User: The target is a HIRAN domain-containing protein: MKAFITITRLKFHFGSKPFGVGQKVKLVKEPDNEYDSEAIKAELPGLGCAGYVANSPHTVLGDCISAGRLYDKIGDSATVKVVYVLDNAVVCKVKIAEKEKMCGQCIE

The starting nanobody, numbered sequentially along its chain, is: QVQLQESGGGLVQAGGSLRLSCAASGSNLGDKAPGWYRQAPGKQREFVAISGDHLILYAGSVKGRFTISRDNAKNTVYLQMNSLEPEDTAVYYCNVQEKGKQYWGQGTQVTVSA

In silico complex, binder last:
């Protein structure tokens, strides 16, 4: 299953210029973040933190899901791919593993 | 090389509608993400709408009023702008994104009078 997320707060790091369509971005959970226990930072290879997954209805674009909705669907980190680069946000595609939520029935 | 030509701008009264067109040449739009940006005098350029193979996005200020669409046979992307407000006054730019590249048009002026 695939979902989309919005990377924001770019201006506090490197802006949108280091992002390109098709590039990989590493998401890393920040559970000890003082402002948001659901914080997920976005890292670029060689640059470190370049933004955060949006977690507010004011920052989440379109049908993207919020950091809070993503949080329990990924591990401590995940790799995602850029699909759009905007002036002050980046949209990424996330592949969500579906092995969770299996019940005690015989499912193969 | 992709070349982009906007048209359809002009002067319209508040509450009115316009449809912008962006004709692409030199490459097909089919595997790319066409979109629209705008820049009002003295302000930074801002995202308006984008449509690719994945999903369609709108800026919050235009959601529900503007519709992006495309006609791949005509290699053209459109922006239908309804319920226009004076705050929509800007130069509107066509943009196309693909892996590693972006292309920009020269812009078309939209002016919405009270």
């Amino acid at each position: 299953m695939k979902a989309f997320i919005t990377i924001t707060r770019l201006k506090f790091h490197f802006g949108s210029k280091p992002f390109g369509v098709g590039q990989k971005v590493k998401l890393v959970k920040e559970p000890d973040n003082e402002y948001d226990s659901e914080a997920i930072k976005a890292e670029l290879p060689g640059l470190g933190c370049a933004g955060y997954v949006a977690n507010s209805p004011h920052t989440v674009l379109g049908d993207c899901i919020s950091a809070g909705r993503l949080y329990d669907k990924i591990g401590d980190s995940a790799t995602v791919k850029v699909v759009y680069v905007l002036d002050n946000a980046v949209v990424c595609k996330v592949k969500i593993a579906e092995k969770e939520k299996m019940c005690g029935q015989c499912i193969e | 090389q992709v070349q982009l030509q906007e048209s359809g701008g002009g002067l319209v009264q508040a509450g009115g509608s316009l449809r912008l067109s962006c004709a692409a040449s030199g490459s097909n739009l089919g595997d790319k993400a066409p979109g629209w940006y705008r820049q009002a005098p003295g302000k930074q350029r801002e995202f308006v709408a984008i449509s690719g193979d994945h999903l369609i996005l709108y800026a919050g200020s235009v959601k529900g009023r503007f519709t992006i669409s495309r006609d791949n046979a005509k290699n053209t992307v459109y922006l239908q702008m309804n319920s226009l407000e004076p705050e929509d006054t800007a130069v509107y730019y066509c943009n196309v994104q693909e892996k590693g590249k972006q292309y920009w048009g020269q812009g078309t002026q939209v002016t919405v009078s009270a």

All structures here are computed models, and the binding outcomes are predicted from them rather than measured.

What do the binder mutations I50T, L57F and G100D do?

Reply: They give a predicted loss. In the parent, I50 rests on target Y84, L57 lies against target L61, Y84 and V91, and G100 grazes target V21. The mutant has no reliable pose. Disturbed hydrophobic packing is plausible, but no single mutation can be blamed.

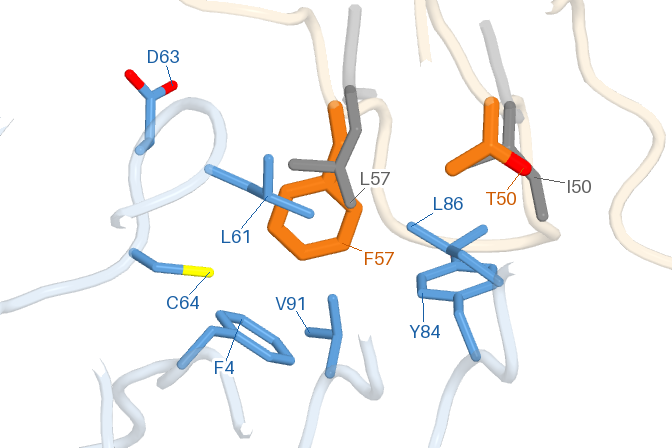
L57F and I50T, with old side chains gray and new ones orange, are shown with target residues including L61, Y84 and V91 in blue. These views use one predicted model apiece and draw its polar contacts as dashes; the text counts only contacts that most of the models share.

User: What about K99G on the starting design?

Reply: It is inferior by the score. Binder K99 only brushes target V21, yet with glycine the model finds no convincing placement. So faint a contact does not explain the loss.

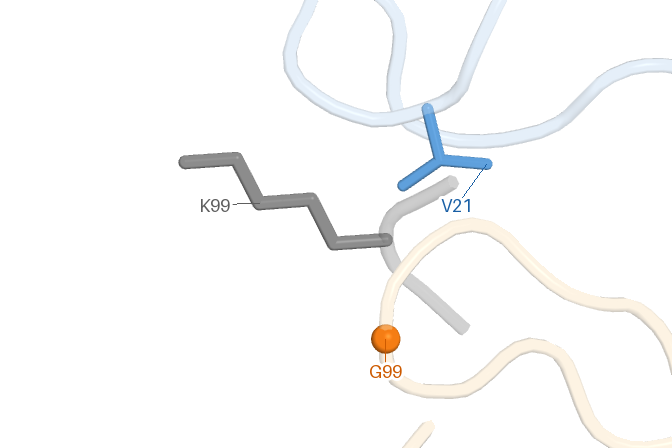
K99G is shown beside target V21.

User: And I56R?

Reply: This step is also a predicted loss. Binder I56 has no consistent target contact and the mutant's pose is uncertain, so the cause is unclear.

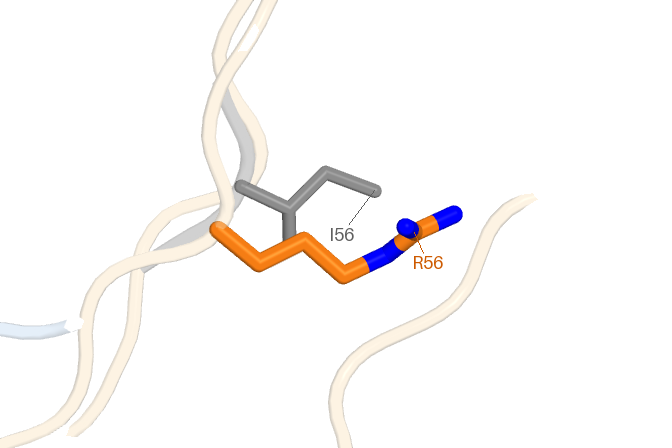
I56R is shown with no target residue near enough to draw.

User: What if I56R and K99G are combined?

Reply: By the score, the pair is inferior, and the starting design remains the parent. Neither original residue has much contact to lose, and there is no dependable mutant complex to interpret.

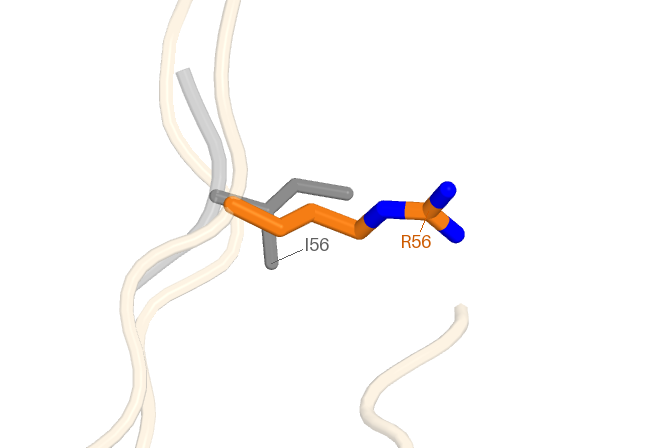
I56R appears in the double mutant, with no target residue in range.

User: How do G52Y, H54D and G100Y fare?

Reply: They bring a predicted gain and form the new parent. Binder position 52 trades a backbone hydrogen bond to target Y84 for tyrosine packing on target V21 and V83. Where H54 skimmed target F4, D54 forms a salt bridge with target K2. Position 100, formerly just grazing target V21, now lays a ring on target F19 and G20 and hydrogen bonds to target Q23.

The pose also shifts. Binder L55 and L57 leave target Y84, while binder N95 hydrogen bonds to it and Q97 packs against it. Binder K99 gains a backbone-to-backbone hydrogen bond with target V21. Added aromatic surface and charge pairing probably help, though their shares cannot be separated.

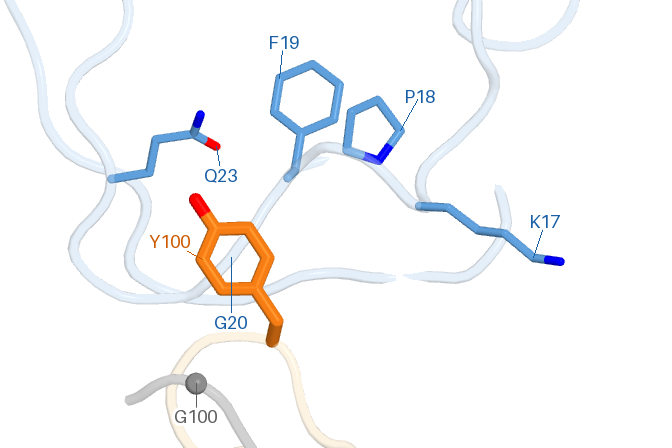
G100Y is shown with target K17, P18, F19, G20 and Q23.

User: What does L55N do to this parent?

Reply: It leaves the score about level and is not kept. Asparagine sits on target F4 as leucine did. Binder Y52 adds contacts with target F4 and V91, and D53 pairs with target K93, perhaps offsetting the lost bridge from D54 to target K2.

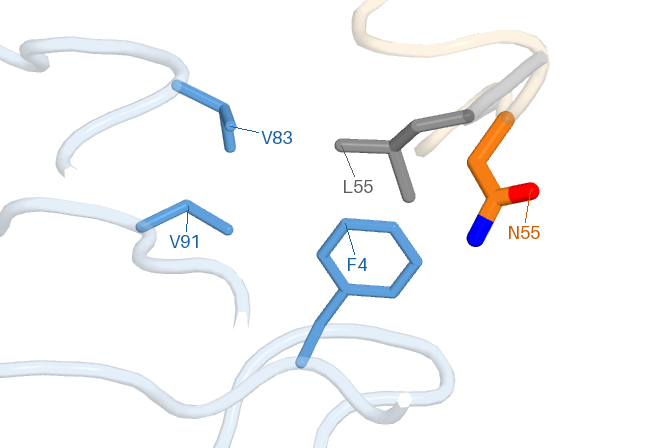
L55N is shown with target F4, V83 and V91.

User: And I56R on the same parent?

Reply: Here it is a large predicted gain, and it is carried forward. Neither isoleucine nor arginine holds a lasting target contact, and the only addition is binder Y52 against target F4. That hardly explains the size of the gain, so the effect may be indirect. The same mutation hurt the starting design, which shows how much the background matters.

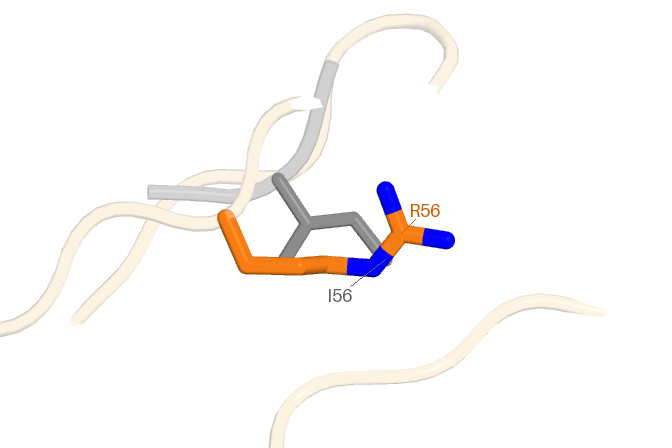
I56R is shown on this parent, with no target residue close by.

User: What comes of A33M, D54L and L55I?

Reply: The result is far inferior by the score. Binder positions 33 and 55 stay on target Y84 and F4, respectively, but uncharged L54 gives up the bridge to target K2. New contacts with target Y84, L86 and D87 elsewhere do not compensate. The missing charge is one possible cause.

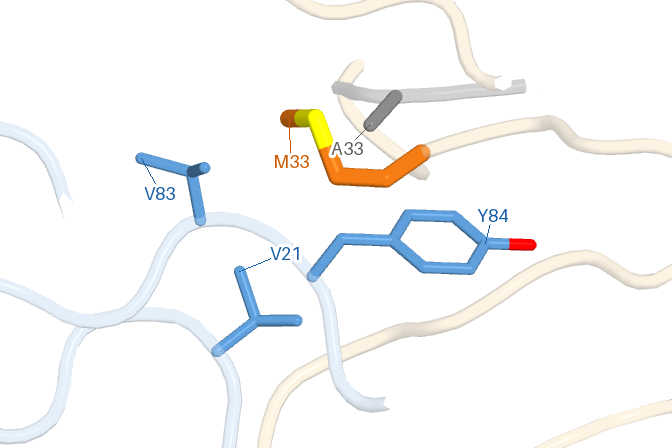
A33M is shown with target V21, V83 and Y84.

User: How about D54F with L55V?

Reply: A large predicted loss follows. Binder F54 lies against target K2 but cannot pair with its charge. V55 still meets target F4, while Y52 loses it, and binder R45 gains a bridge to target D87. Either mutation could be responsible.

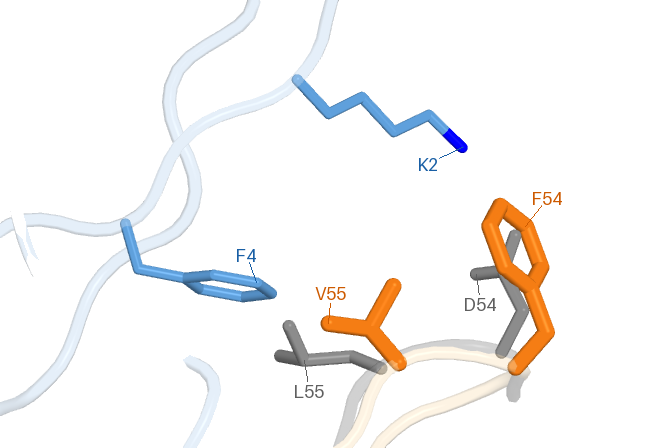
L55V and D54F are shown with target K2 and F4, the old binder overlaid on the new pose.

User: What happens with A33W, Y52D and K99Q?

Reply: This step is far inferior by the score, with no trustworthy pose. In the parent, A33 touches target Y84, Y52 covers target F4 and V83, and the K99 backbone bonds to target V21. Putting aspartate on the hydrophobic patch may be costly, but its effect is not isolated.

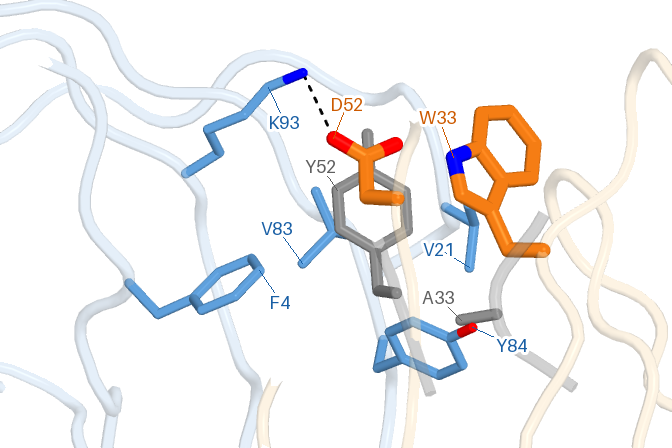
Y52D and A33W are shown with target F4, V21, V83, Y84 and K93.

User: And L55I alone?

Reply: It produces a large predicted loss. Isoleucine still contacts target F4, while binder L57 moves from target L61 to C64 and binder K63 pairs with target D63. These contacts do not clearly explain it. Branching next to the backbone may suit this loop poorly, which would fit the loss with valine and the tolerance of asparagine.

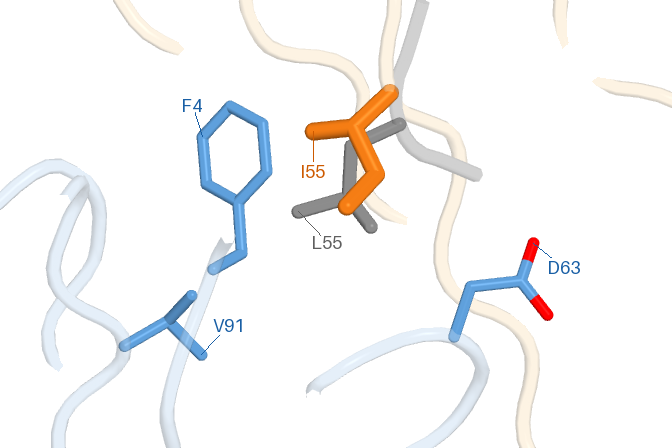
L55I is shown with target F4, D63 and V91.

User: What do A33W, L55Y and Y100Q give?

Reply: They are inferior to the parent by the score. Binder W33 adds target V21 to its Y84 contact, and Y55 keeps target F4 while hydrogen bonding to target D63. Other contacts appear at target Y84, L86 and D87. However, Q100 keeps only the bond to target P18, losing F19, G20 and Q23. Binder Y52 also leaves target F4, and both D53 and D54 release target K2. These losses seem to outweigh the additions.

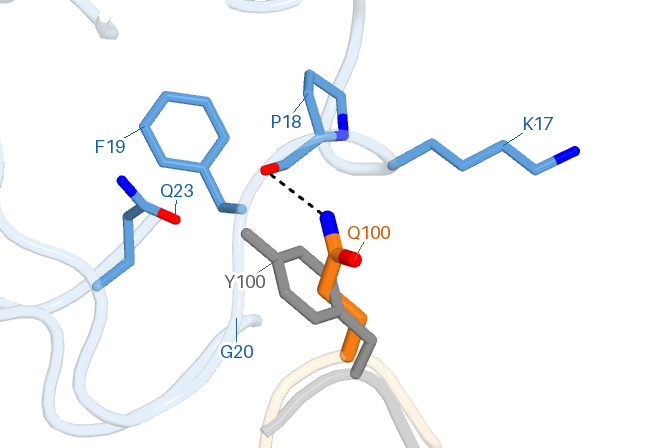
Y100Q is shown with target K17 through G20 and Q23.

User: How do D54E, L55F and Q97E compare?

Reply: The predicted loss is large, and the binder cannot be placed reliably. The parent's D54 pairs with target K2, L55 rests on target F4, and Q97 lies on target Y84 and V85, bonding to the latter's backbone. Glutamate lacks glutamine's hydrogen bond donor, which might matter, as might the bulk of F55.

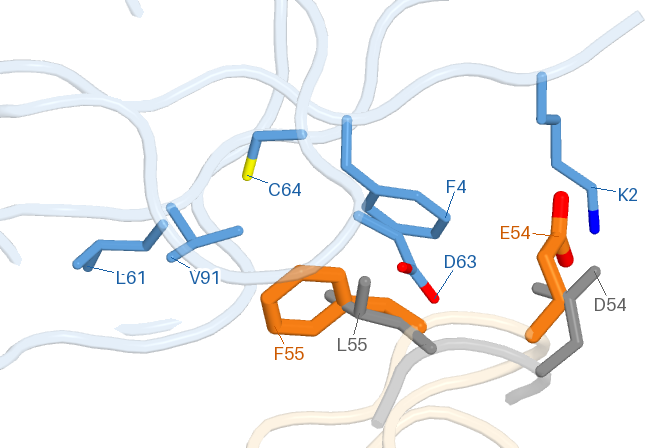
L55F and D54E are shown with target residues including K2, F4 and D63.

User: What about L57I with K99G?

Reply: This pair is superior by the score and joins the parent. Binder I57 keeps leucine's contacts with target L61 and V91, and G99 keeps the backbone bond to target V21, which needs no side chain. Binder Y37 gains a hydrogen bond to target Y84, while D54 loses its bridge to target K2. Neither mutation can be credited alone.

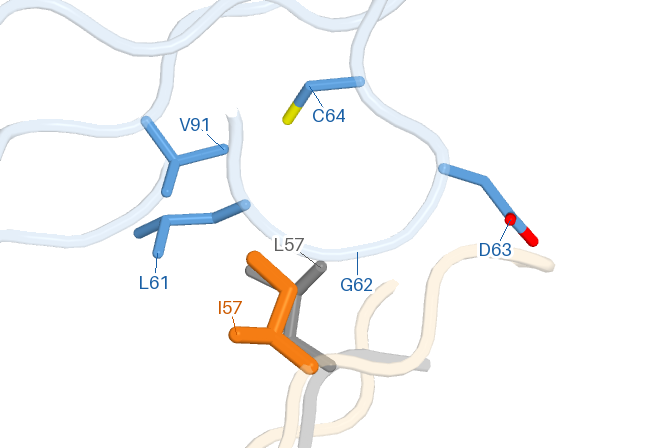
L57I is shown with target L61 through C64 and V91.

User: And P34V, D53E, Y100F and K101Q?

Reply: Together they yield a predicted gain, and all are kept. Binder D53 paired with target K2, and the longer E53 reaches both K2 and K93. F100 retains the packing on target P18, F19 and G20 without tyrosine's hydrogen bonds. V34 now grazes target Y84, and position 101 stays out of steady contact. Binder I50 picks up target L86 and D54 regains target K2, while Y37 loses its bond to target Y84. Better charge pairing may contribute.

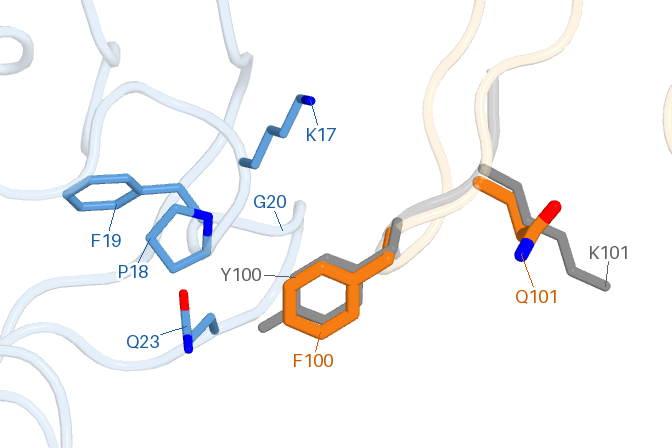
Y100F and K101Q are shown with target K17 through G20 and Q23.

User: What is the effect of N28D, L29I and F100Y?

Reply: The prediction is essentially unchanged, so the parent stays. Binder positions 28 and 29 have no stable target contact before or after. Y100 restores hydrogen bonds to target P18 and Q23 with the same packing, suggesting that the ring matters more than its hydroxyl.

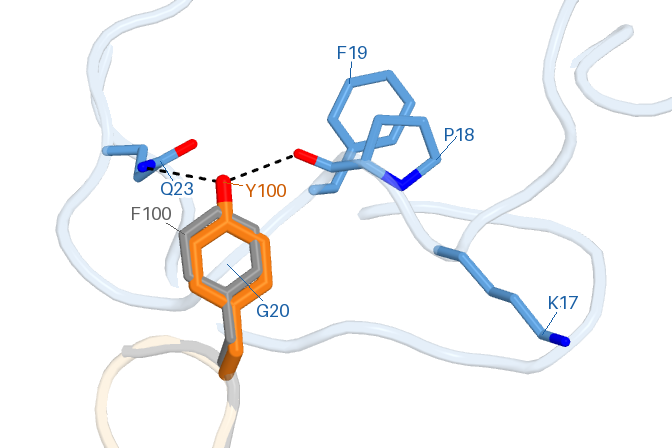
F100Y is shown with target K17 through G20 and Q23.

User: How do G35S, L55K and F100P turn out?

Reply: By the score they are far inferior, and no credible pose emerges. The parent's G35 skims target Y84, L55 contacts target F4 and D63, and F100 covers target P18 through G20. Removing the aromatic ring or placing a charge by target F4 could each hurt.

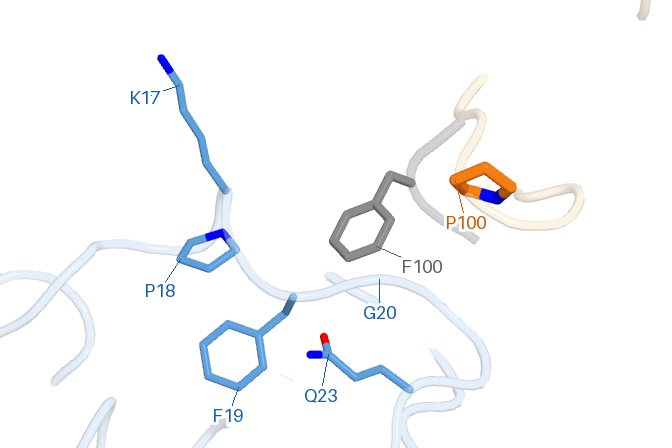
F100P is shown with target K17 through G20 and Q23.

User: Which design is best overall?

Reply: It carries P34V, G52Y, D53E, H54D, I56R, L57I, K99G, G100F and K101Q. It is far superior to the start by the score, with a confidently modeled interface: QVQLQESGGGLVQAGGSLRLSCAASGSNLGDKAVGWYRQAPGKQREFVAISYEDLRIYAGSVKGRFTISRDNAKNTVYLQMNSLEPEDTAVYYCNVQEGFQQYWGQGTQVTVSA

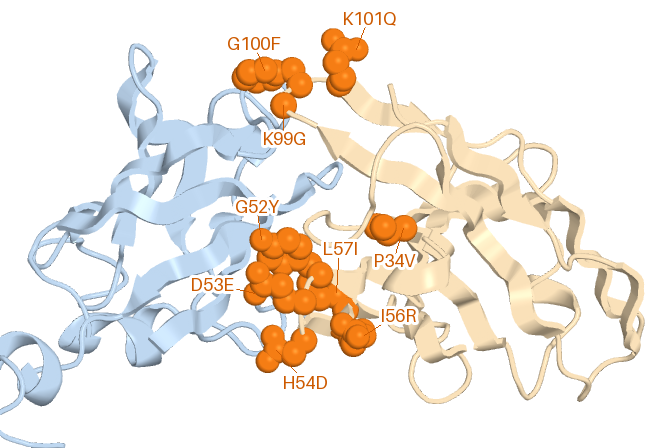
The final complex shows the target in pale blue and the binder in pale orange, with mutated side chains as orange spheres.

User: What does this target want from a binder?

Reply: The predictions favor surrounding target Y84 with binder A33, Y37, I50, N95 and Q97, with hydrogen bonds to the target backbone from Q97 and G99. They favor hydrophobic packing around this center: F47 and I50 on target L86, Y52 on target F4 and V83, L55 on target F4, and I57 on target L61 and V91. Acidic residues at 53 and 54 suit target K2 and K93, and an aromatic ring at 100 suits target P18 through G20. Arginine at 56 helps in the shifted pose, for unclear reasons.

The clearest thing to avoid is isoleucine at 55. Combined mutations also argue, less directly, against hydrophobic residues at 54, acids at 52 or 97, bulk at 33 and losing the aromatic ring at 100.